The target was an ankyrin repeat domain-containing protein from Enterobacteriaceae.

Target sequence: MTPANDVLSKQISELAYKGQWEPLLNVLENYPSFINAASEKGYTPLHQAAWHGAKRPVIGKLLRMGADKTLATYNKLQTPLDIALEKNR

Starting nanobody, numbered sequentially along the chain: QVQLVETGGGLVQAGGSLRLSCAASGNFASINTVGWFRQAPGKQRELVAAIILNTRIQYADSVKGRFTISRDNTKGSVYLQMNSLKPEDTAVYYCAAHQRNSDGGQDDYWGRGTQVTVSS

The two are predicted to dock like this:
Amino acid sequence: MTPANDVLSKQISELAYKGQWEPLLNVLENYPSFINAASEKGYTPLHQAAWHGAKRPVIGKLLRMGADKTLATYNKLQTPLDIALEKNR
Amino acid sequence: QVQLVETGGGLVQAGGSLRLSCAASGNFASINTVGWFRQAPGKQRELVAAIILNTRIQYADSVKGRFTISRDNTKGSVYLQMNSLKPEDTAVYYCAAHQRNSDGGQDDYWGRGTQVTVSS
């Protein structure tokens, strides 16, 4: 991974971790290949959206952009749906 | 409940191969997500390979092309074939499983681990 791609991936992971959906979606619209960028623990934007209980328009946009709902986190092997179910969301 | 026991670890020279096995007991057939993790001394445990929802296979970048995960539901087993081993693959390897329970909860199952040591 190039240094520029590493910085962008970390920025995307941090925005998703903080639940900052509008800045996140804006970045992803400009760099759509990063839709499944994962944190060190394997959380993609869709995982974080599930954890935060993001509203349907946010979830729908992520899915339309190619968010992969079958990816598992590196800590507990959880898909985004597993996280949503754990959080009752 | 499921219990997981790893075997097949050991000492091997760089460039060699090992096959890890994970024997599962209990209701293994209902578990759709299984994987292998590893932990080297002083490092955080990391995902090596997983079969997710019985369909997607996910590998750590550092092992792609060298390691292969597989599952045998008839034997209740999960395997990790490790080829072209490097000293940096030295770690305790853990078998793991993730299950959604009927009551809506979720459980993680972990084996005791098996040591893999790759000498240069």

All structures and binding effects described here were predicted by computation, not measured.

In trial 1, p.Ala50Ser/p.Arg56Ser/p.Arg100Tyr was predicted to impair binding. Ala50 in CDR2 had grazed target Leu77, while Arg56 in CDR2 and Arg100 in CDR3 had formed salt bridges with target Asp68 and Asp82, respectively. The variant had no reliable pose. Removing the positive charges was a plausible cause, but no single mutation could be blamed, and the starting design was kept.

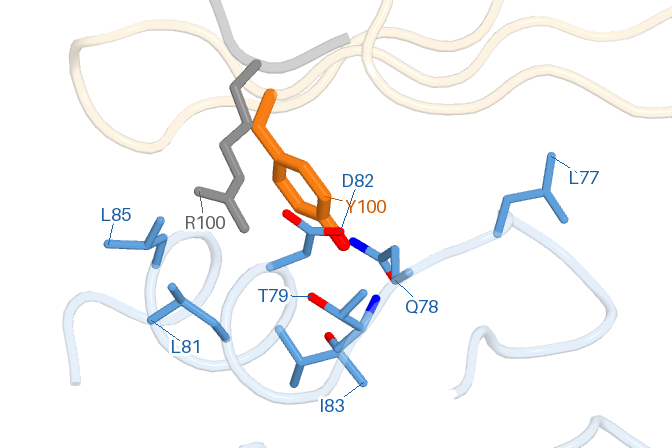
The p.Arg100Tyr mutation is overlaid on the earlier pose near target Asp82 and Leu85, with the old side chain gray, the new one orange and target residues blue. Throughout, dashed lines are the polar contacts of just the one model drawn; the text follows the consensus of the predictions, so the two can differ.

Trial 2 introduced p.Gly35Ser in CDR1, and predicted affinity was lower. The glycine had lain at the edge of target Leu77, and the variant could not be placed with confidence. Glycine has no side chain, so even a small serine may have crowded this spot.

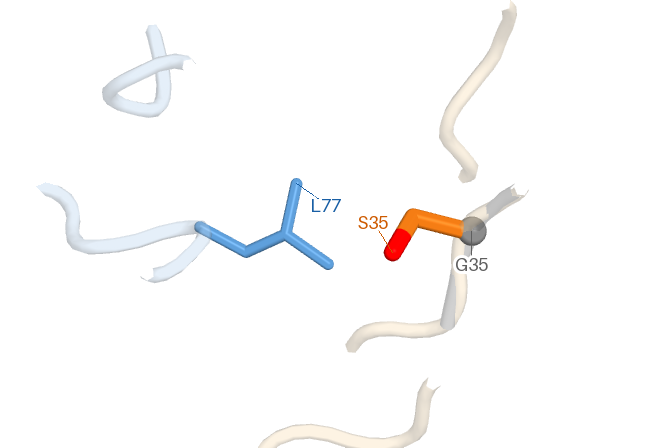
The p.Gly35Ser mutation is overlaid on the earlier pose beside target Leu77.

With p.Gln106Thr in trial 3, the modelled interface deteriorated. This CDR3 glutamine had hydrogen-bonded to target Gln78 and the backbone of Asp82. No dependable pose emerged, perhaps because threonine, although polar, was too short to reach the same partners.

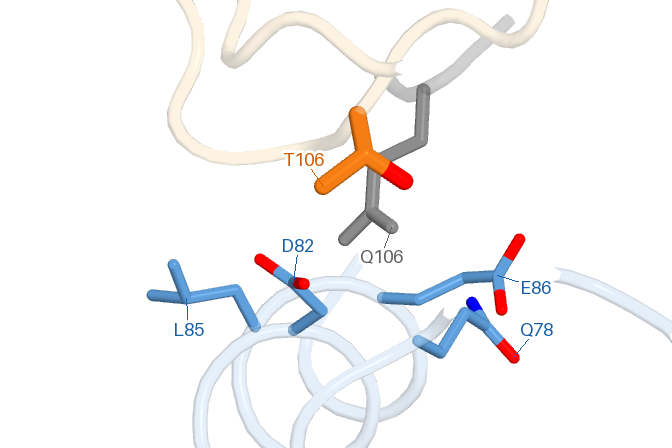
The p.Gln106Thr mutation is shown with target Gln78, Asp82, Leu85 and Glu86.

The p.Arg100Lys variant of trial 4 was predicted to bind more weakly. Arg100 had paired with Asp82 and rested against Leu85 on a target helix, whereas the variant's placement was uncertain. Lysine kept the charge, which suggested that arginine's reach or its flat, hydrogen-bonding guanidinium group also mattered.

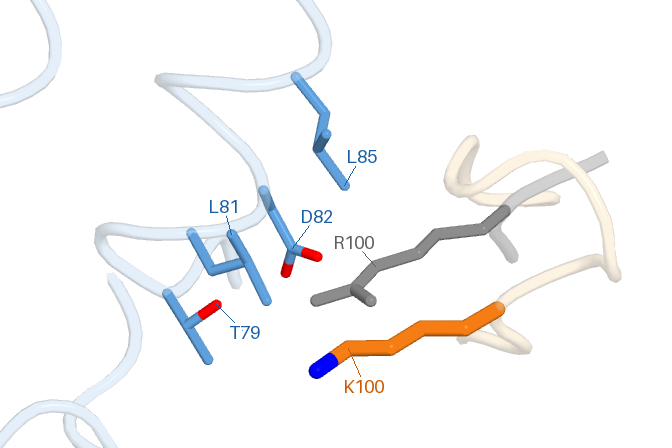
The p.Arg100Lys mutation is shown with target Asp82 and Leu85.

In trial 5, p.Thr33Ile in CDR1 left predicted affinity about the same. Thr33 had contacted target Leu77, but the nanobody now adopted a different pose, with Ile33 against target Ala4, Val7 and Leu8. A similar outcome thus concealed a different interface, and the mutation was not carried forward.

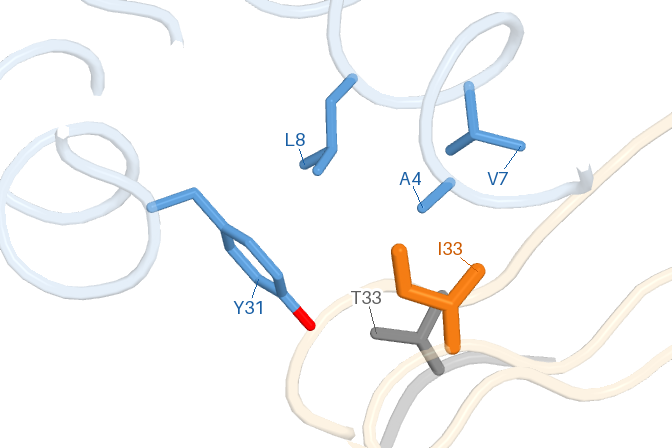
The p.Thr33Ile mutation is shown near target Ala4, Val7 and Leu8, with the old binder overlaid on the new pose.

Trial 6 tested p.Arg100Trp, which was predicted to impair binding. It gave no trustworthy pose. Tryptophan offered a broad surface for target Leu85 but no charge for Asp82. Together with the lysine result, this suggested that neither bulk nor charge alone could replace arginine.

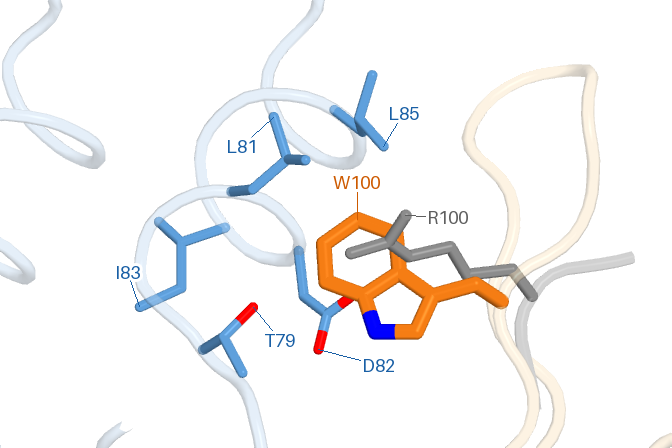
The p.Arg100Trp mutation is overlaid on the earlier pose near target Asp82 and Leu85.

For p.Asp108Leu in trial 7, predicted affinity was much higher. Both the old and new CDR3 side chains lay against target Lys76, and the aspartate had formed no salt bridge with it. Leucine may have better suited the hydrocarbon stem of that lysine. Elsewhere, binder Ala50 and Ile52 settled against target Leu77, while Arg100 lost its contacts with target Asp82 and Leu85. This variant became the best design so far.

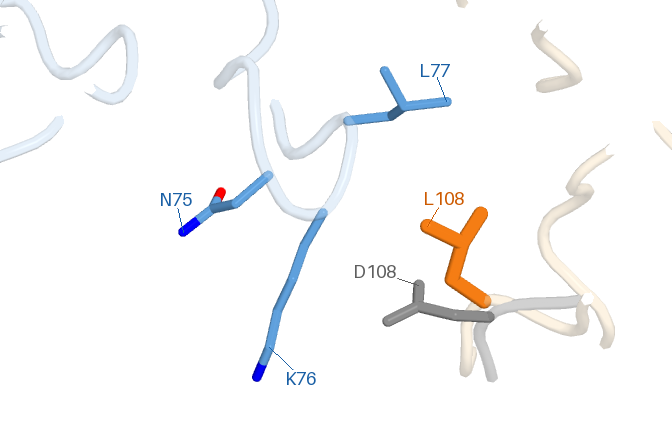
The p.Asp108Leu mutation is shown with target Asn75, Lys76 and Leu77.

Trial 8 returned to p.Thr33Ile, now alongside Leu108, and the modelled interface deteriorated. Isoleucine touched target Leu77 as threonine had, but binder Leu47, Ala50 and Ile52 all lost contact with that leucine. The larger side chain may have displaced its neighbours, a cost that the restored salt bridge from binder Arg100 to target Asp82 did not offset.

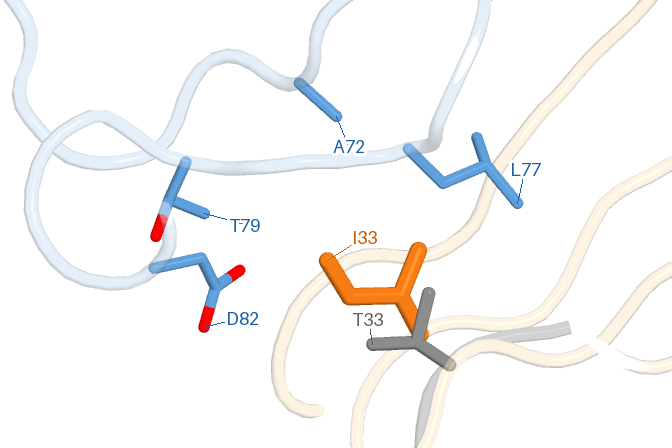
The p.Thr33Ile mutation is shown with target Ala72, Leu77, Thr79 and Asp82.

In trial 9, p.Val34Ile/p.Ala50Phe/p.Ile52Leu was predicted to impair binding severely. All the original residues had bordered target Leu77, Val34 only marginally, and Ile52 had also met target Ala72. The variant could not be positioned reliably. Overfilling the space around Leu77 seemed likely, though the mutations were not separated.

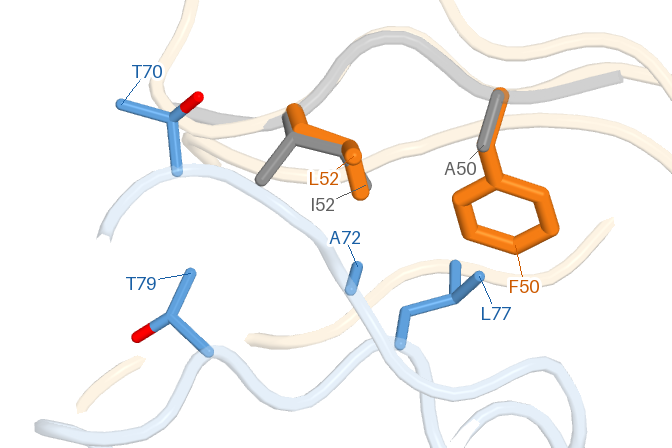
The p.Ile52Leu and p.Ala50Phe mutations are overlaid on the earlier pose near target Ala72 and Leu77.

Trial 10 combined p.Arg56Lys/p.Gln58Phe/p.Gln106Trp, and predicted affinity was far lower. Arg56 had paired with target Asp68 and hydrogen-bonded to Thr70, while Gln58 in CDR2 had hydrogen-bonded to the backbone of target Ala72. Gln106 had only brushed the target in this background. No credible pose remained, possibly because the polar contacts along this target loop were disrupted.

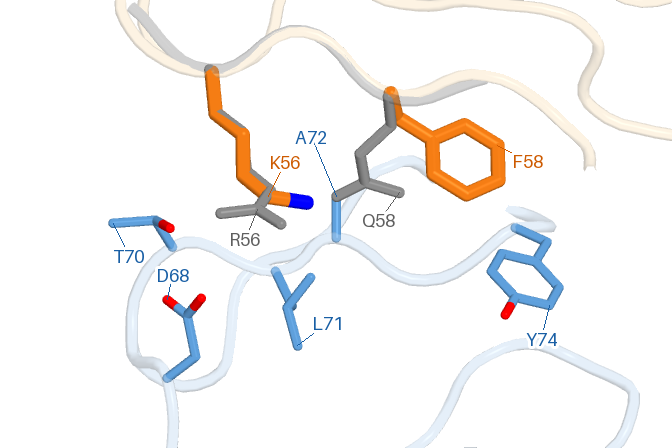
The p.Arg56Lys and p.Gln58Phe mutations are overlaid on the earlier pose near target Asp68, Thr70, Leu71 and Ala72.

With p.Gly35Leu in trial 11, the nanobody was predicted to bind much more weakly. As with serine, the faint contact with target Leu77 gave way to an uncertain pose. Since a polar and a nonpolar replacement both fared poorly, lack of room was the simplest inference.

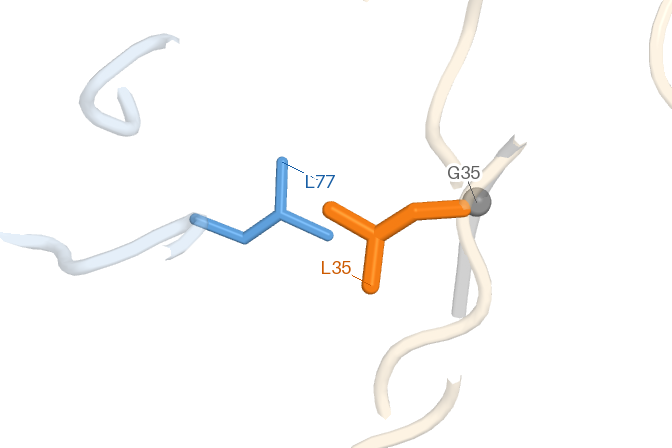
The p.Gly35Leu mutation is overlaid on the earlier pose beside target Leu77.

The mutation in trial 12 was p.Thr33Val, and the modelled interface deteriorated sharply. No reliable pose showed whether valine kept the contact with target Leu77. Valine is nearly the size of threonine, so bulk alone could not account for the results at this position. The hydroxyl, absent from isoleucine too, may have supported the original pose, although the contacts did not show how.

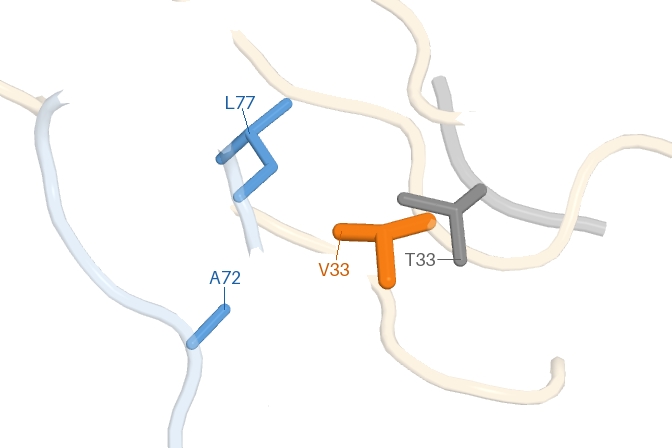
The p.Thr33Val mutation is shown with target Ala72 and Leu77.

In trial 13, p.Gln58Tyr made predicted affinity much lower. The tyrosine lay against target Tyr74, giving up glutamine's hydrogen bond to the backbone of target Ala72. The salt bridge from binder Asp103 to target Arg89 also disappeared. An aromatic contact appeared to be a poor exchange for a well-placed amide.

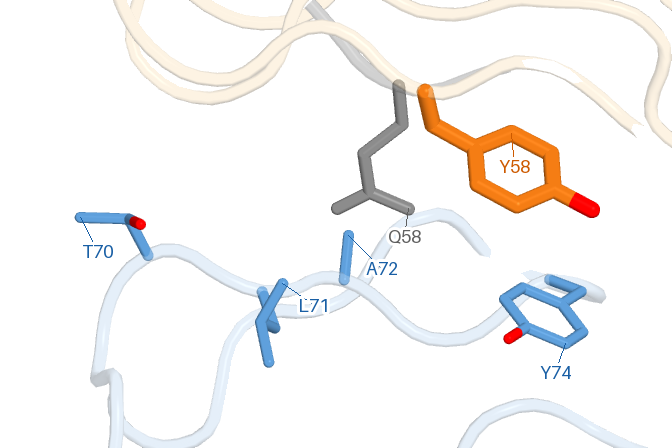
The p.Gln58Tyr mutation is shown with target Ala72 and Tyr74.

Trial 14 placed p.Gly105Arg in CDR3, with little change in predicted affinity. Glycine had skimmed target Arg89, and the new arginine found no lasting partner. Binder Arg100 regained target Asp82 and Leu85, but binder Ala50 and Ile52 left target Leu77. These shifts may have cancelled out, and glycine was retained.

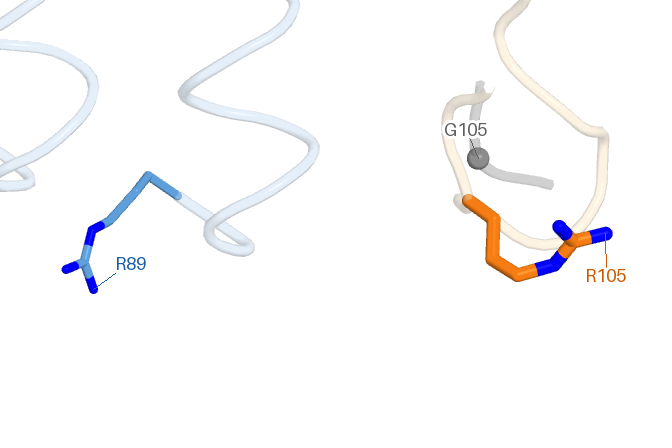
The p.Gly105Arg mutation is shown with target Arg89.

In trial 15, p.Ile52Val was predicted to improve binding greatly. The shorter CDR2 side chain kept its contact with target Ala72 but no longer reached Leu77. Meanwhile, binder Gln58 gained contact with target Leu71, and binder His98 and Arg100 engaged target Asp82, the arginine through a salt bridge. Removing one carbon may have let the surfaces sit together more comfortably. Val52 joined Leu108 in the best design so far.

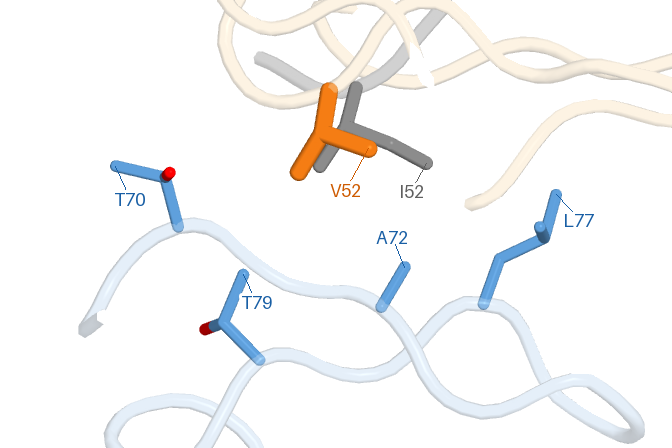
The p.Ile52Val mutation is shown with target Thr70, Ala72, Leu77 and Thr79.

The p.Leu53Asp/p.Ile57Leu/p.His98Lys variant of trial 16 was predicted to bind more tightly. In CDR3, His98 had touched target Leu77 and Asp82, and Lys98 kept the leucine contact while forming a salt bridge with the aspartate. In CDR2, Asp53 gave up leucine's contact with target Thr79 and sat near the like charge of Asp82, a possible penalty. Neither residue at binder position 57 made a persistent contact. The mutations were carried forward together, and this trial alone could not apportion credit.

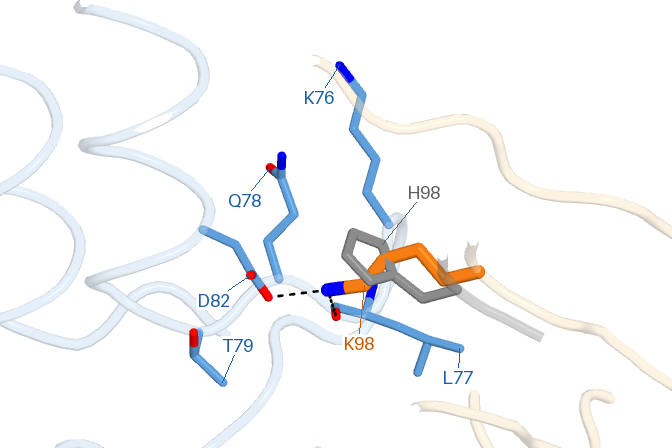
The p.His98Lys mutation is shown with target Leu77 and Asp82.

Trial 17 examined p.Gln58Phe by itself, and the modelled interface deteriorated greatly. Like tyrosine, phenylalanine met target Tyr74 and lost the hydrogen bond to the Ala72 backbone. It also lost contact with target Leu71. The agreement between the aromatic replacements strengthened the inference that glutamine's amide anchored this loop.

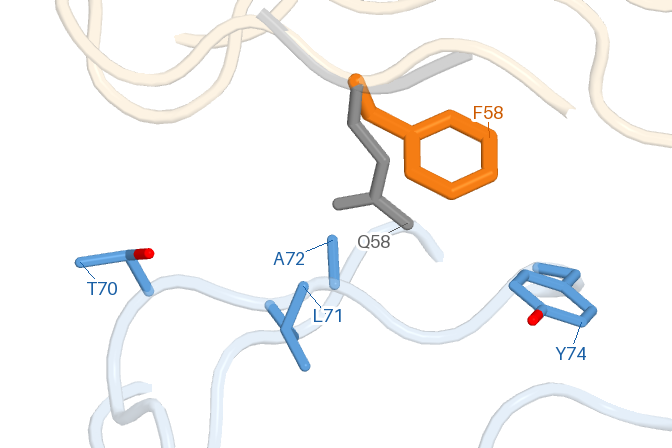
The p.Gln58Phe mutation is shown with target Leu71, Ala72 and Tyr74.

In trial 18, the reversion p.Lys98His was predicted to impair binding. Histidine still touched target Leu77 and Asp82 but formed no salt bridge, consistent with its being mostly uncharged near neutral pH. This isolated a benefit of Lys98 in this background, while leaving the individual effects of binder Asp53 and Leu57 unknown.

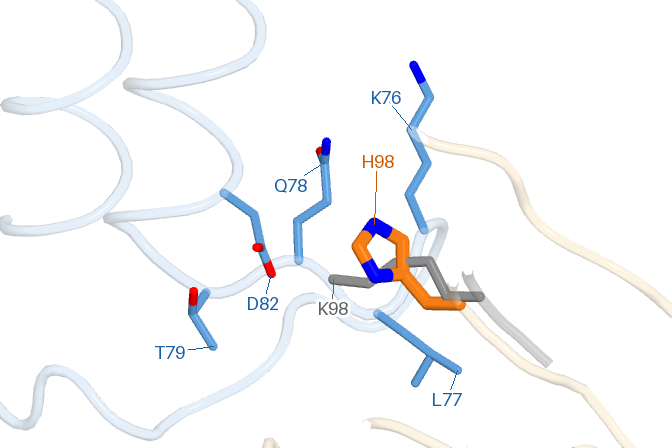
The p.Lys98His mutation is shown with target Leu77 and Asp82.

The best design overall came from trial 16 and carried p.Ile52Val/p.Leu53Asp/p.Ile57Leu/p.His98Lys/p.Asp108Leu. Its interface was modelled with confidence, and its predicted affinity was much higher than that of the starting design.

Final sequence: QVQLVETGGGLVQAGGSLRLSCAASGNFASINTVGWFRQAPGKQRELVAAIVDNTRLQYADSVKGRFTISRDNTKGSVYLQMNSLKPEDTAVYYCAAKQRNSDGGQDLYWGRGTQVTVSS

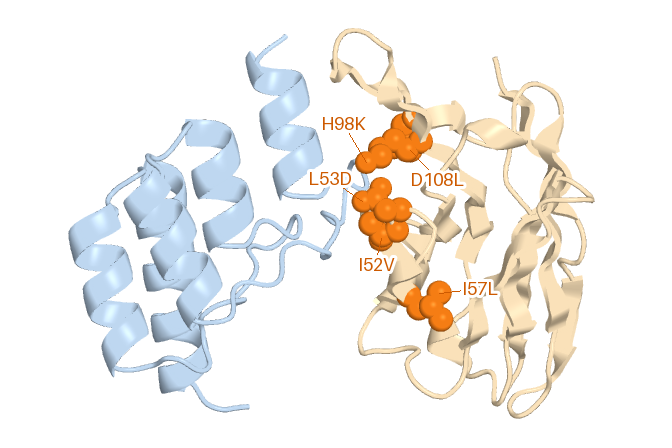
The whole final complex is shown with the target pale blue, the binder pale orange and side chains that differ from the start as orange spheres.

Overall, the predictions favored a binder that fitted closely around target Leu77 and supplied polar partners on either side. Binder Thr33, Lys98 and framework residues Phe37 and Leu47 surrounded that leucine, with Gly35 leaving room nearby. A compact valine was favored at binder position 52, against target Ala72, and a nonpolar leucine at position 108, against target Lys76.

On the target helix, Asp82 was best served in the models by long, positively charged side chains, namely binder Lys98 and Arg100. Binder Gln106 added hydrogen bonds to target Gln78 and the Asp82 backbone. Along the target loop, binder Arg56 paired with Asp68, though it was never varied alone, and the amide of binder Gln58 bonded to the Ala72 backbone.

The predictions disfavored added bulk around target Leu77, nonpolar replacements for binder Thr33 and aromatic rings at binder position 58. They also argued against shortening binder Gln106 to threonine or replacing Arg100, even with lysine.